The patch this nanobody covers on its target, an amniote S100 protein, is mostly helical and largely hydrophobic, with polar side chains around the rim.

The target sequence: MTSPLEKALDAMVSTFHKYSGKEGDKFKLNKSELKELLTRELPSFLGKKTDEAALQKLMSNLDNNKDNEVDFQEYSVFLACIAMMCNDFFEGFPDKQPRKK

The starting nanobody: QVQLVESGGGLVQPGGRLRLSCAASGFDFSISTMQWYRQSPGTERELVAAIDVFFGMEDYGDSVKGRFTISRDNAKTTVYLEMNSLKPEDTATYYCSARINGVQYWGRGTQVTVSS

Computed backbone of the complex, before any changes:
């Protein structure tokens, strides 16, 4: 039986590859794949990131090595930043249940 | 020196709206996490909204989700809280906060009162 934390890590990894494997380099996310991942898997965190300019800014911030794609390391740092923001809500609400996605 | 100056609080009727502003200075705004907290007398301070300024990702407390919107203007180094459909239970002092390198900084707060 896989623990909840192990399931979460499996989901993180499998989600990246679900979208990166669709076109082009199967181990990196292009802009289109990133948009689909965000809208399908992280909709509650997007705010108003539906227009092309906002998505391009997010892409450029994720793409540290400037190859116009997002590798797994860049994706992992991004998720860690989101997790740190989520943790602030747990510290502000110490008896709050983990949020369901 | 880190400075956070809130404005835009006031008295509003139930169902009304307000927009709070937080002017930030003294740190690199572009890589900060900016937050709005609130506190009513006799209660613990409550995180209501957060934004990762670098990536622009947002999160909200359950009690305000769908009603409040956090945003930022990088050129003005300013964070906003758009509060819609205000309820009496939203009455509180609202504090702008910044987390920088694990250290939390606070503004002086602005009062929001929702009453008829």
């Amino acid at each position: 039986m896989t623990s909840p934390l192990e399931k979460a890590l499996d989901a993180m990894v499998s989600t990246f590859h679900k979208y990166s494997g669709k076109e082009g380099d199967k181990f990196k996310l292009n802009k289109s794949e990133l948009k689909e991942l965000l809208t399908r898997e992280l909709p509650s965190f997007l705010g108003k990131k539906t227009d092309e300019a906002a998505l391009q800014k997010l892409m450029s911030n994720l793409d540290n090595n400037k190859d116009n794609e997002v590798d797994f390391q860049e994706y992992s740092v991004f998720l860690a930043c989101i997790a740190m923001m989520c943790n602030d809500f747990f510290e502000g609400f110490p008896d709050k249940q983990p949020r369901k996605k | 020196q880190v400075q956070l100056v809130e404005s835009g609080g006031g008295l509003v009727q139930p169902g009304g709206r307000l927009r709070l502003s937080c002017a930030a200075s003294g740190f690199d705004f572009s890589i900060s996490t900016m937050q709005w907290y609130r506190q009513s007398p006799g209660t613990e301070r409550e995180l209501v909204a957060a934004i990762d300024v670098f990536f622009g990702m947002e999160d909200y407390g359950d009690s305000v989700k769908g009603r409040f919107t956090i945003s930022r203007d990088n050129a003005k180094t300013t964070v906003y809280l758009e509060m819609n459909s205000l309820k009496p239970e939203d009455t509180a002092t609202y504090y702008c906060s910044a987390r920088i390198n694990g250290v939390q900084y606070w503004g002086r707060g602005t009062q929001v009162t929702v009453s008829s």

Residues are numbered straight along each chain, without an antibody numbering scheme. Every structure and binding effect here is a computed estimate, and none has been measured.

The binder's CDR2 loop makes most of the starting contacts, covering target residues such as Phe45, Leu58, Phe78 and Met85. At the rim, the binder's Gln35 hydrogen-bonds to target Asp88. Each mutant edits the running best, initially the starting nanobody, and is compared with it.

Q: Suppose Ile51Trp and Arg99Tyr were introduced into the binder. What would happen to its binding?

A: It would probably weaken sharply. The binder's Ile51 only grazes target Met85, while its Arg99, in CDR3, forms a salt bridge with target Asp88. Tyrosine cannot supply that charge, though the mutant has no dependable placement to show which edit matters more.

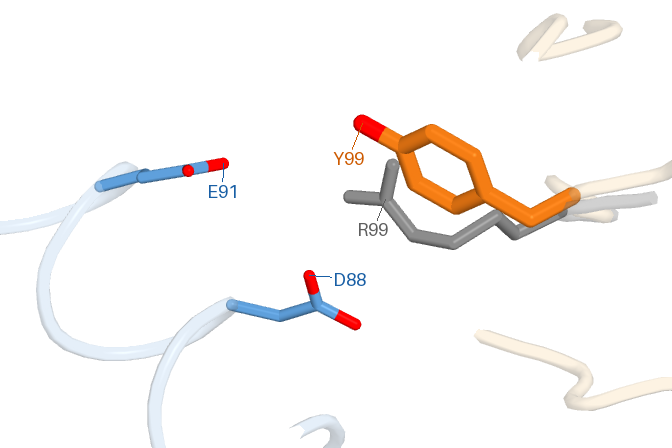
Arg99Tyr near target Asp88 and Glu91, overlaid on the earlier pose, with the old side chain gray, the new one orange and target residues blue. Each close-up shows one of several predicted models, with close polar atoms joined by dashes; the text goes by what most predictions agree on, which may be fewer bonds.

Q: If Ala50Phe and Phe55Val went in, would the complex be more or less stable?

A: Much less stable, by prediction, with no clear binding position. In CDR2, Ala50 sits against target Met85 and Phe89, and Phe55 against target Leu58, Asn61, Leu62, Phe78 and Cys81. The edits may crowd the first spot and underfill the second.

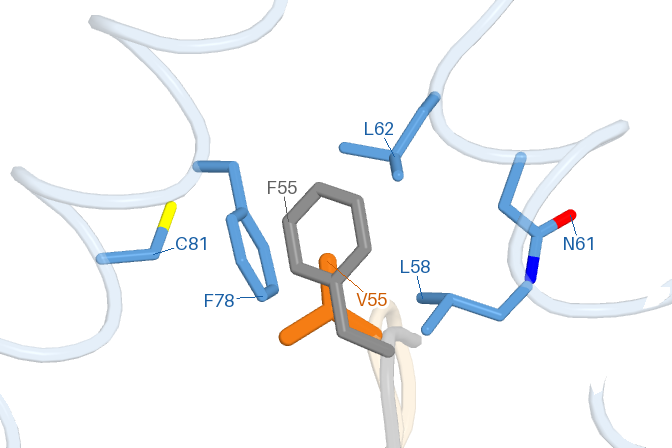
Phe55Val overlaid on the earlier pose, among target Leu58, Leu62 and Phe78.

Q: Suppose someone swapped in Thr33Arg and Asp52Phe. Would that be an upgrade for binding?

A: No, a large predicted downgrade. CDR1's Thr33 brushes target Asp88, and CDR2's Asp52 brushes target Cys81 and Met85. Arginine and phenylalanine look chemically suited to those neighbors, but the model cannot settle on a complex. Their bulk may be the trouble.

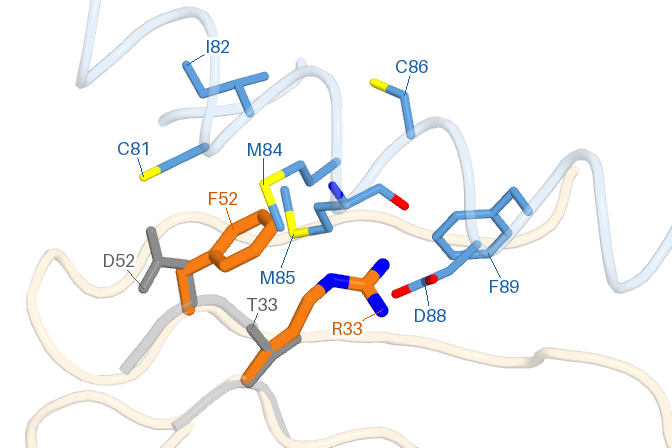
Asp52Phe and Thr33Arg overlaid on the earlier pose, near target Cys81, Met85 and Asp88.

Q: What would Phe54Gln and Asp59Tyr do to binding?

A: It would likely fall steeply, and the pose becomes uncertain. The binder's Phe54 rests on target Asn61 and makes a backbone hydrogen bond to it. Its Asp59 lies against target Phe45, Met85 and Phe89 and pairs with the target's own Arg99. Losing one ring or squeezing in another could be responsible.

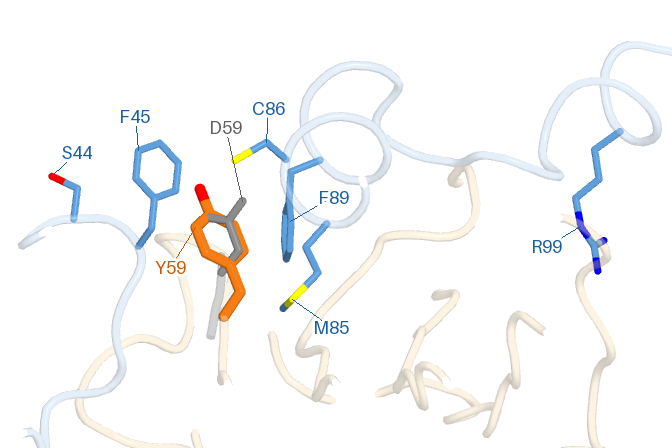
Asp59Tyr with target Phe45, Met85, Phe89 and Arg99.

Q: With Phe55Val and Arg99Asn, would the complex be more or less stable?

A: Far less stable, the model suggests, and it finds no convincing fit. Valine has less surface to offer target Leu58 and Phe78, and neutral asparagine cannot form the salt bridge to target Asp88.

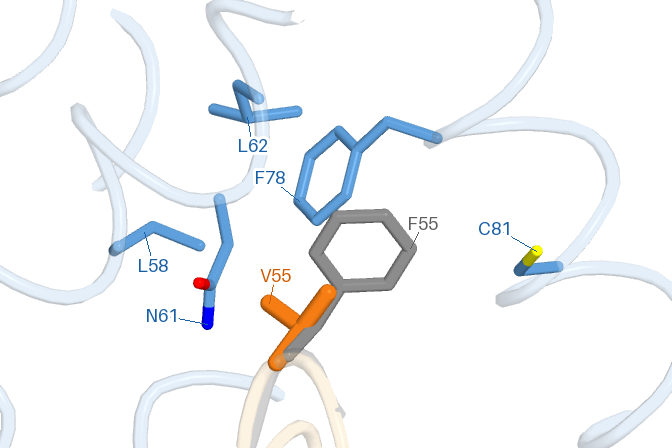
Phe55Val overlaid on the earlier pose, beside target Leu58, Phe78 and Cys81.

Q: Would Phe55Ser with Asp59Gln be an upgrade?

A: No, a major downgrade is expected. Serine puts a small polar group where a ring met the target's leucines, and glutamine lengthens and neutralizes the side chain beside target Phe45. With the pose unresolved, either could be at fault.

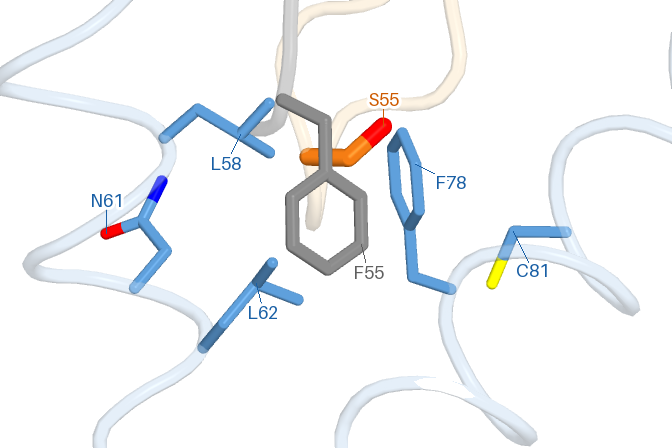
Phe55Ser with target Leu58, Leu62 and Phe78.

Q: Suppose Phe55Leu and Met57Pro were introduced. What would happen to binding?

A: It would probably drop a long way, with no trustworthy pose. Leucine keeps position 55 hydrophobic, but Met57, also in CDR2, reaches target Phe45, Leu58, Phe78 and Ile82. Proline lacks that reach and may distort the loop.

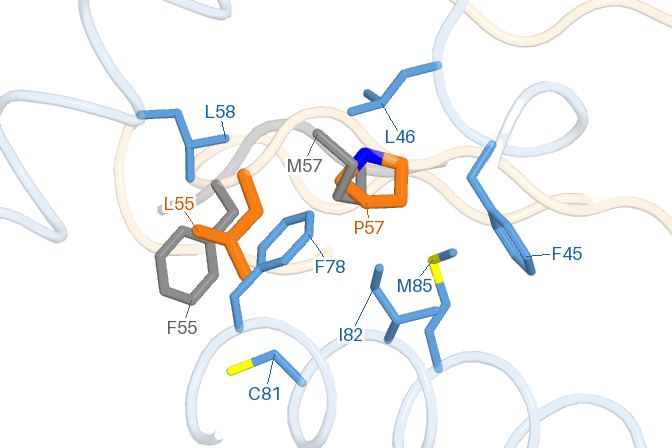
Phe55Leu and Met57Pro near target Phe45, Leu58, Phe78 and Ile82.

Q: If Phe55Tyr and Gly56Trp went in, would the complex be more or less stable?

A: Much less stable in the model, and its arrangement is unclear. Tyrosine keeps the ring at 55, so suspicion falls on the more drastic edit. The binder's Gly56 just skims target Lys49, but glycine permits backbone bends that tryptophan resists.

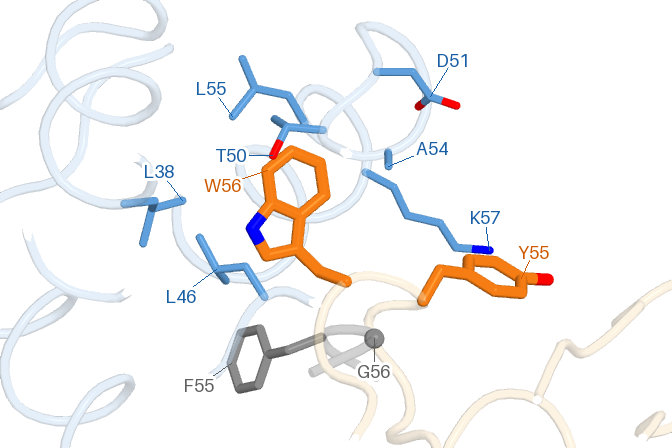
Gly56Trp and Phe55Tyr with target Leu46, Ala54, Leu55 and Lys57.

Q: Suppose someone swapped in Asp52Ser and Gly56Val. Is that an upgrade?

A: No, a steep predicted downgrade, without a reliable pose. Both original residues make only faint target contacts, so lost contacts explain little. Branched valine may strain the turn of CDR2.

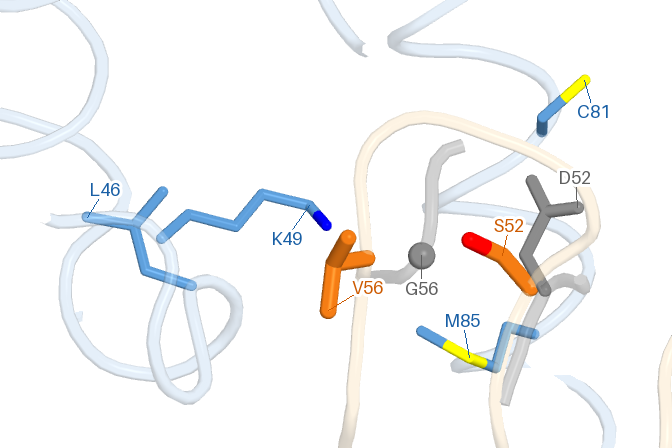
Gly56Val and Asp52Ser overlaid on the earlier pose, near target Leu46, Lys49, Cys81 and Met85.

Q: How would binding respond to Ala50Leu and Phe54Asn?

A: It would probably weaken, and the placement is doubtful. Leucine may be too big where alanine already meets target Met85 and Phe89, while asparagine removes the ring beside target Asn61.

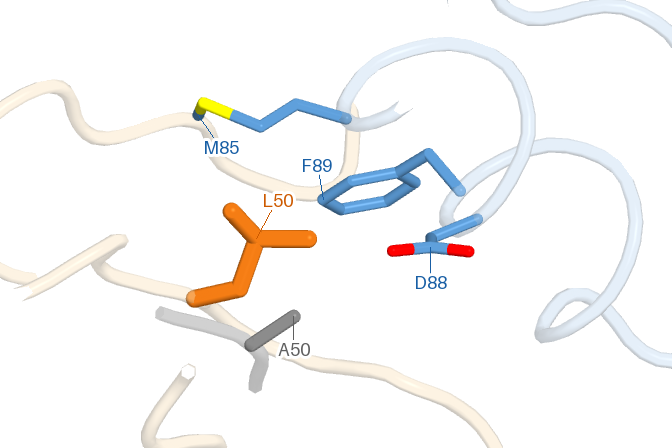
Ala50Leu with target Met85, Asp88 and Phe89.

Q: If Asp52Leu and Gln104His went in, would the complex be more or less stable?

A: More stable, by prediction, and this mutant becomes the running best. Where aspartate hardly reached the target, Leu52 nestles against its Cys81, Ile82 and Met85. In CDR3, His104 gains a glancing contact with target Asp88, where glutamine had no steady one. The binder's Phe55 loses touch with target Asn61. Trading a charge for a hydrophobic group on an oily surface is the likeliest benefit, though neither edit is tested alone.

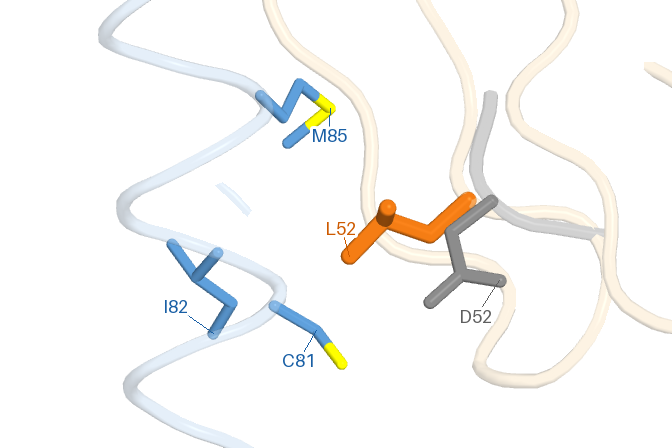
Asp52Leu with target Cys81, Ile82 and Met85.

Q: Would swapping in Leu52Ile and Asp59Pro be an upgrade?

A: No, a large computed downgrade, with no settled pose. Isoleucine is a mild change beside target Ile82. Proline seems the riskier edit, since it constrains the backbone where the binder meets target Phe45, Met85 and Phe89.

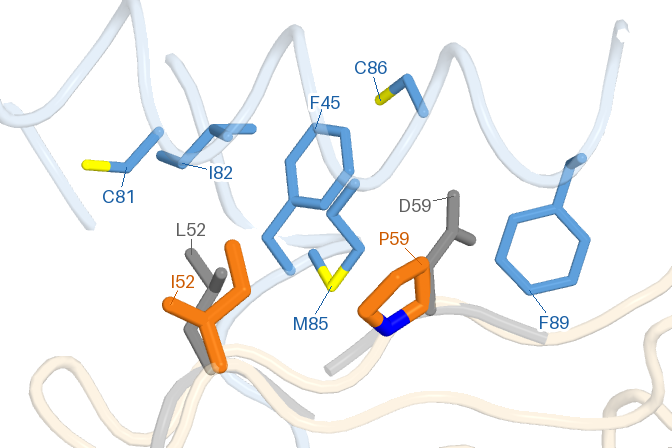
Asp59Pro and Leu52Ile overlaid on the earlier pose, near target Phe45, Ile82, Met85 and Phe89.

Q: Suppose Met57Val and Tyr105Gln were introduced. What would happen to binding?

A: It would likely weaken. In the running best, Met57 contacts target Phe45, Leu46, Phe78 and Ile82, and the shorter valine misses Leu46. Position 105 in CDR3 has no steady target contact either way, so the lost reach is the visible suspect.

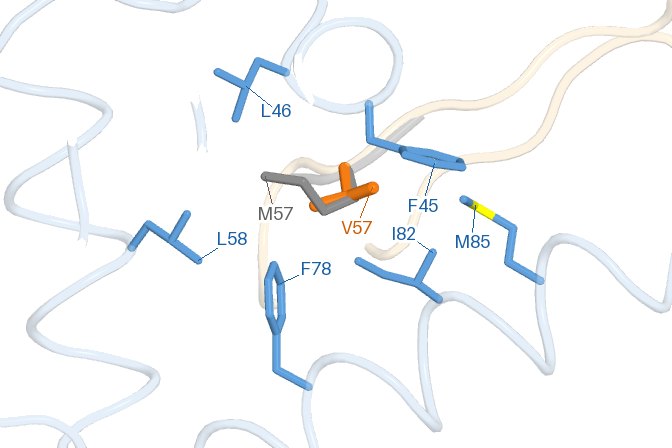
Met57Val with target Phe45, Leu46, Phe78 and Ile82.

Q: With Ile31Thr and Phe55Tyr, would the complex be more or less stable?

A: More stable in the model, so both edits join the running best. Tyr55 keeps phenylalanine's contacts with target Leu58, Leu62, Phe78 and Cys81, and CDR1's position 31 makes no lasting contact before or after. The contacts don't explain the gain, but tyrosine's fit here points to Gly56Trp as the earlier problem.

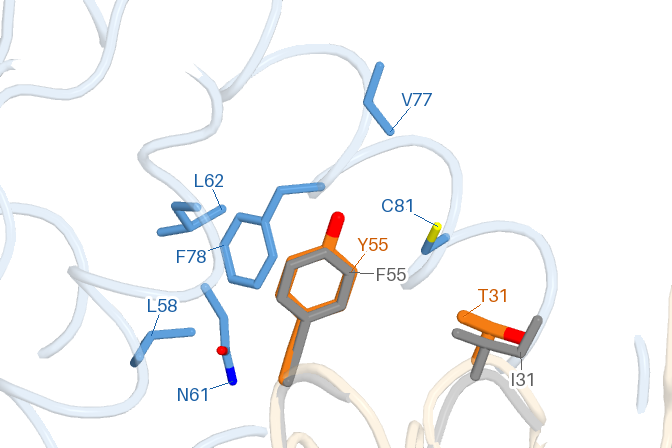
Phe55Tyr and Ile31Thr, with target Leu58, Leu62, Phe78 and Cys81.

Q: Suppose someone swapped in Leu52Ile and Glu58Ile. Would that be an upgrade?

A: No, more of a wash by prediction, and the running best stays. Ile52 touches the same target residues as leucine, which strengthens the case against Asp59Pro. The binder's Ile58 adds contact with target Gly47 and keeps the backbone-to-backbone hydrogen bond to target Phe45, which needs no particular side chain.

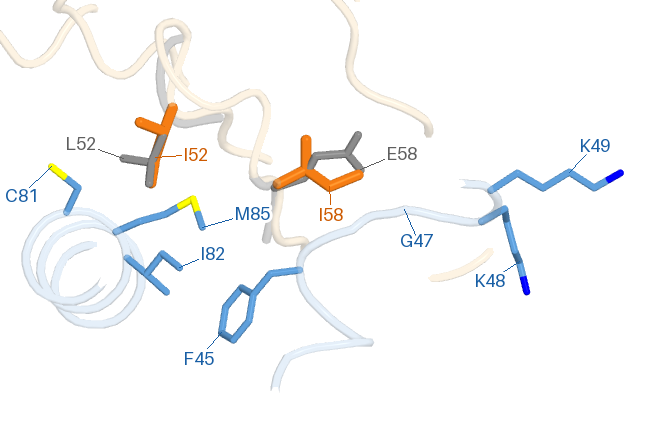
Glu58Ile and Leu52Ile near target Phe45, Gly47, Ile82 and Met85.

Q: What would Leu52Ala and Met57Lys do to binding?

A: It would probably weaken greatly, leaving no credible pose. Alanine offers little to target Cys81, Ile82 and Met85, and lysine brings a charge toward target Phe45 and Phe78. Both plausibly erode the hydrophobic core.

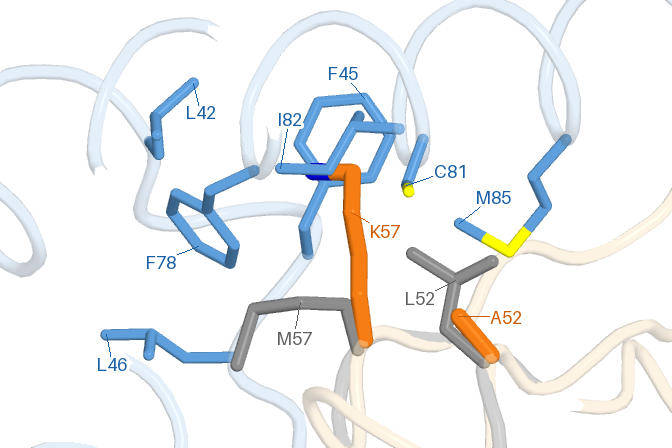
Met57Lys and Leu52Ala overlaid on the earlier pose, near target Phe45, Phe78, Ile82 and Met85.

Q: If Ala50Ile and Gly56Val went in, would the complex be more or less stable?

A: Far less stable, according to the model, which cannot place it firmly. Ala50 adjoins target Met85 and Phe89, and Gly56 now grazes target Phe45. Both positions appear to need small residues, though their effects can't be separated.

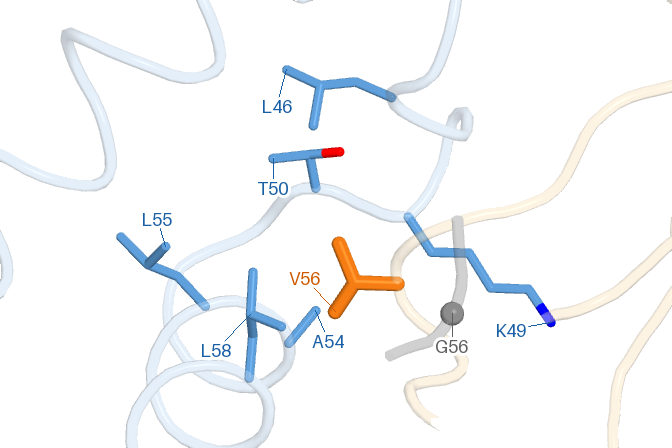
Gly56Val near target Leu46, Lys49 and Leu58.

Q: Would Phe54Trp with Tyr55Thr be an upgrade?

A: No, a large predicted downgrade, and the binder shifts position. Trp54 keeps its hold on target Asn61 and spreads onto target Leu62, Val77, Phe78 and Cys81. Thr55 retains target Leu58 and Phe78 but loses Leu62 and Cys81. A bigger ring next door apparently cannot replace the one at 55.

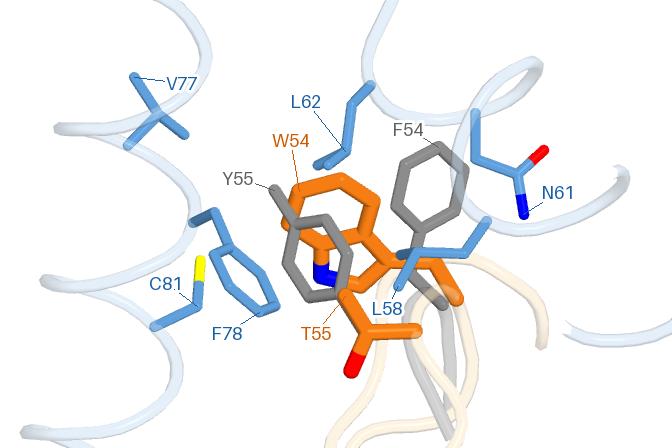
Tyr55Thr and Phe54Trp among target Leu58, Asn61, Leu62, Val77, Phe78 and Cys81.

Q: Suppose Phe54Tyr and Asp59Asn were introduced. What would happen to binding?

A: It would likely improve, and both edits are kept. Tyr54 preserves phenylalanine's contacts with target Asn61 and adds a hydrogen bond to that residue's backbone. Asn59 meets target Phe45, Met85 and Phe89 as aspartate did, but without a charge. The extra bond and the neutral side chain could each contribute.

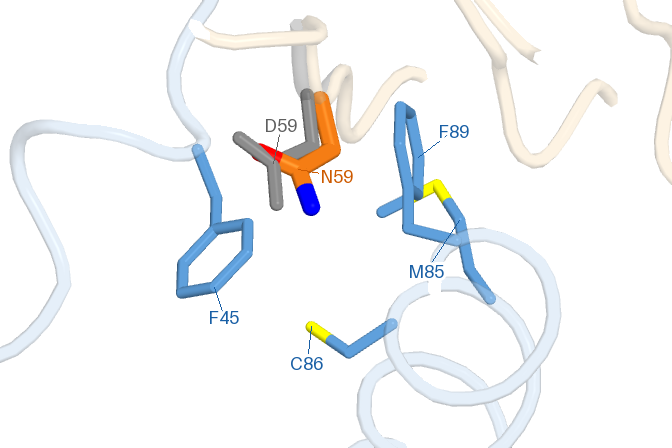
Asp59Asn with target Phe45, Met85 and Phe89.

That mutant is the best overall, carrying Ile31Thr, Asp52Leu, Phe54Tyr, Phe55Tyr, Asp59Asn and Gln104His. It is predicted to bind far better than the start, although its modelled interface is only moderately certain.

The final nanobody: QVQLVESGGGLVQPGGRLRLSCAASGFDFSTSTMQWYRQSPGTERELVAAILVYYGMENYGDSVKGRFTISRDNAKTTVYLEMNSLKPEDTATYYCSARINGVHYWGRGTQVTVSS

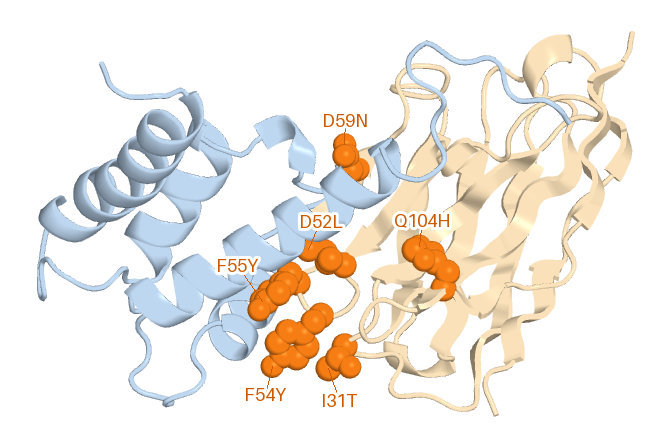
The final complex, with the target pale blue, the binder pale orange and side chains that differ from the start as orange spheres.

For this target, the predictions favor a CDR2 that covers the oily patch closely. That means leucine or isoleucine at binder position 52 against target Cys81, Ile82 and Met85, an aromatic ring at 55 against target Leu58, Leu62 and Phe78, and methionine's long reach at 57. Tyrosine suits 54, beside target Asn61, and compact, neutral asparagine suits 59. Binder position 58 contributes mainly its backbone, while the binder's Gln35 and Arg99 hold target Asp88 at the rim.

The predictions disfavor enlarging the binder's Ala50 or Gly56, dropping the ring at 54 or 55, shortening or charging 57, putting proline at 57 or 59, and giving up its Arg99. Since every edit comes with a partner, the firmest lessons are those that recur across mutants.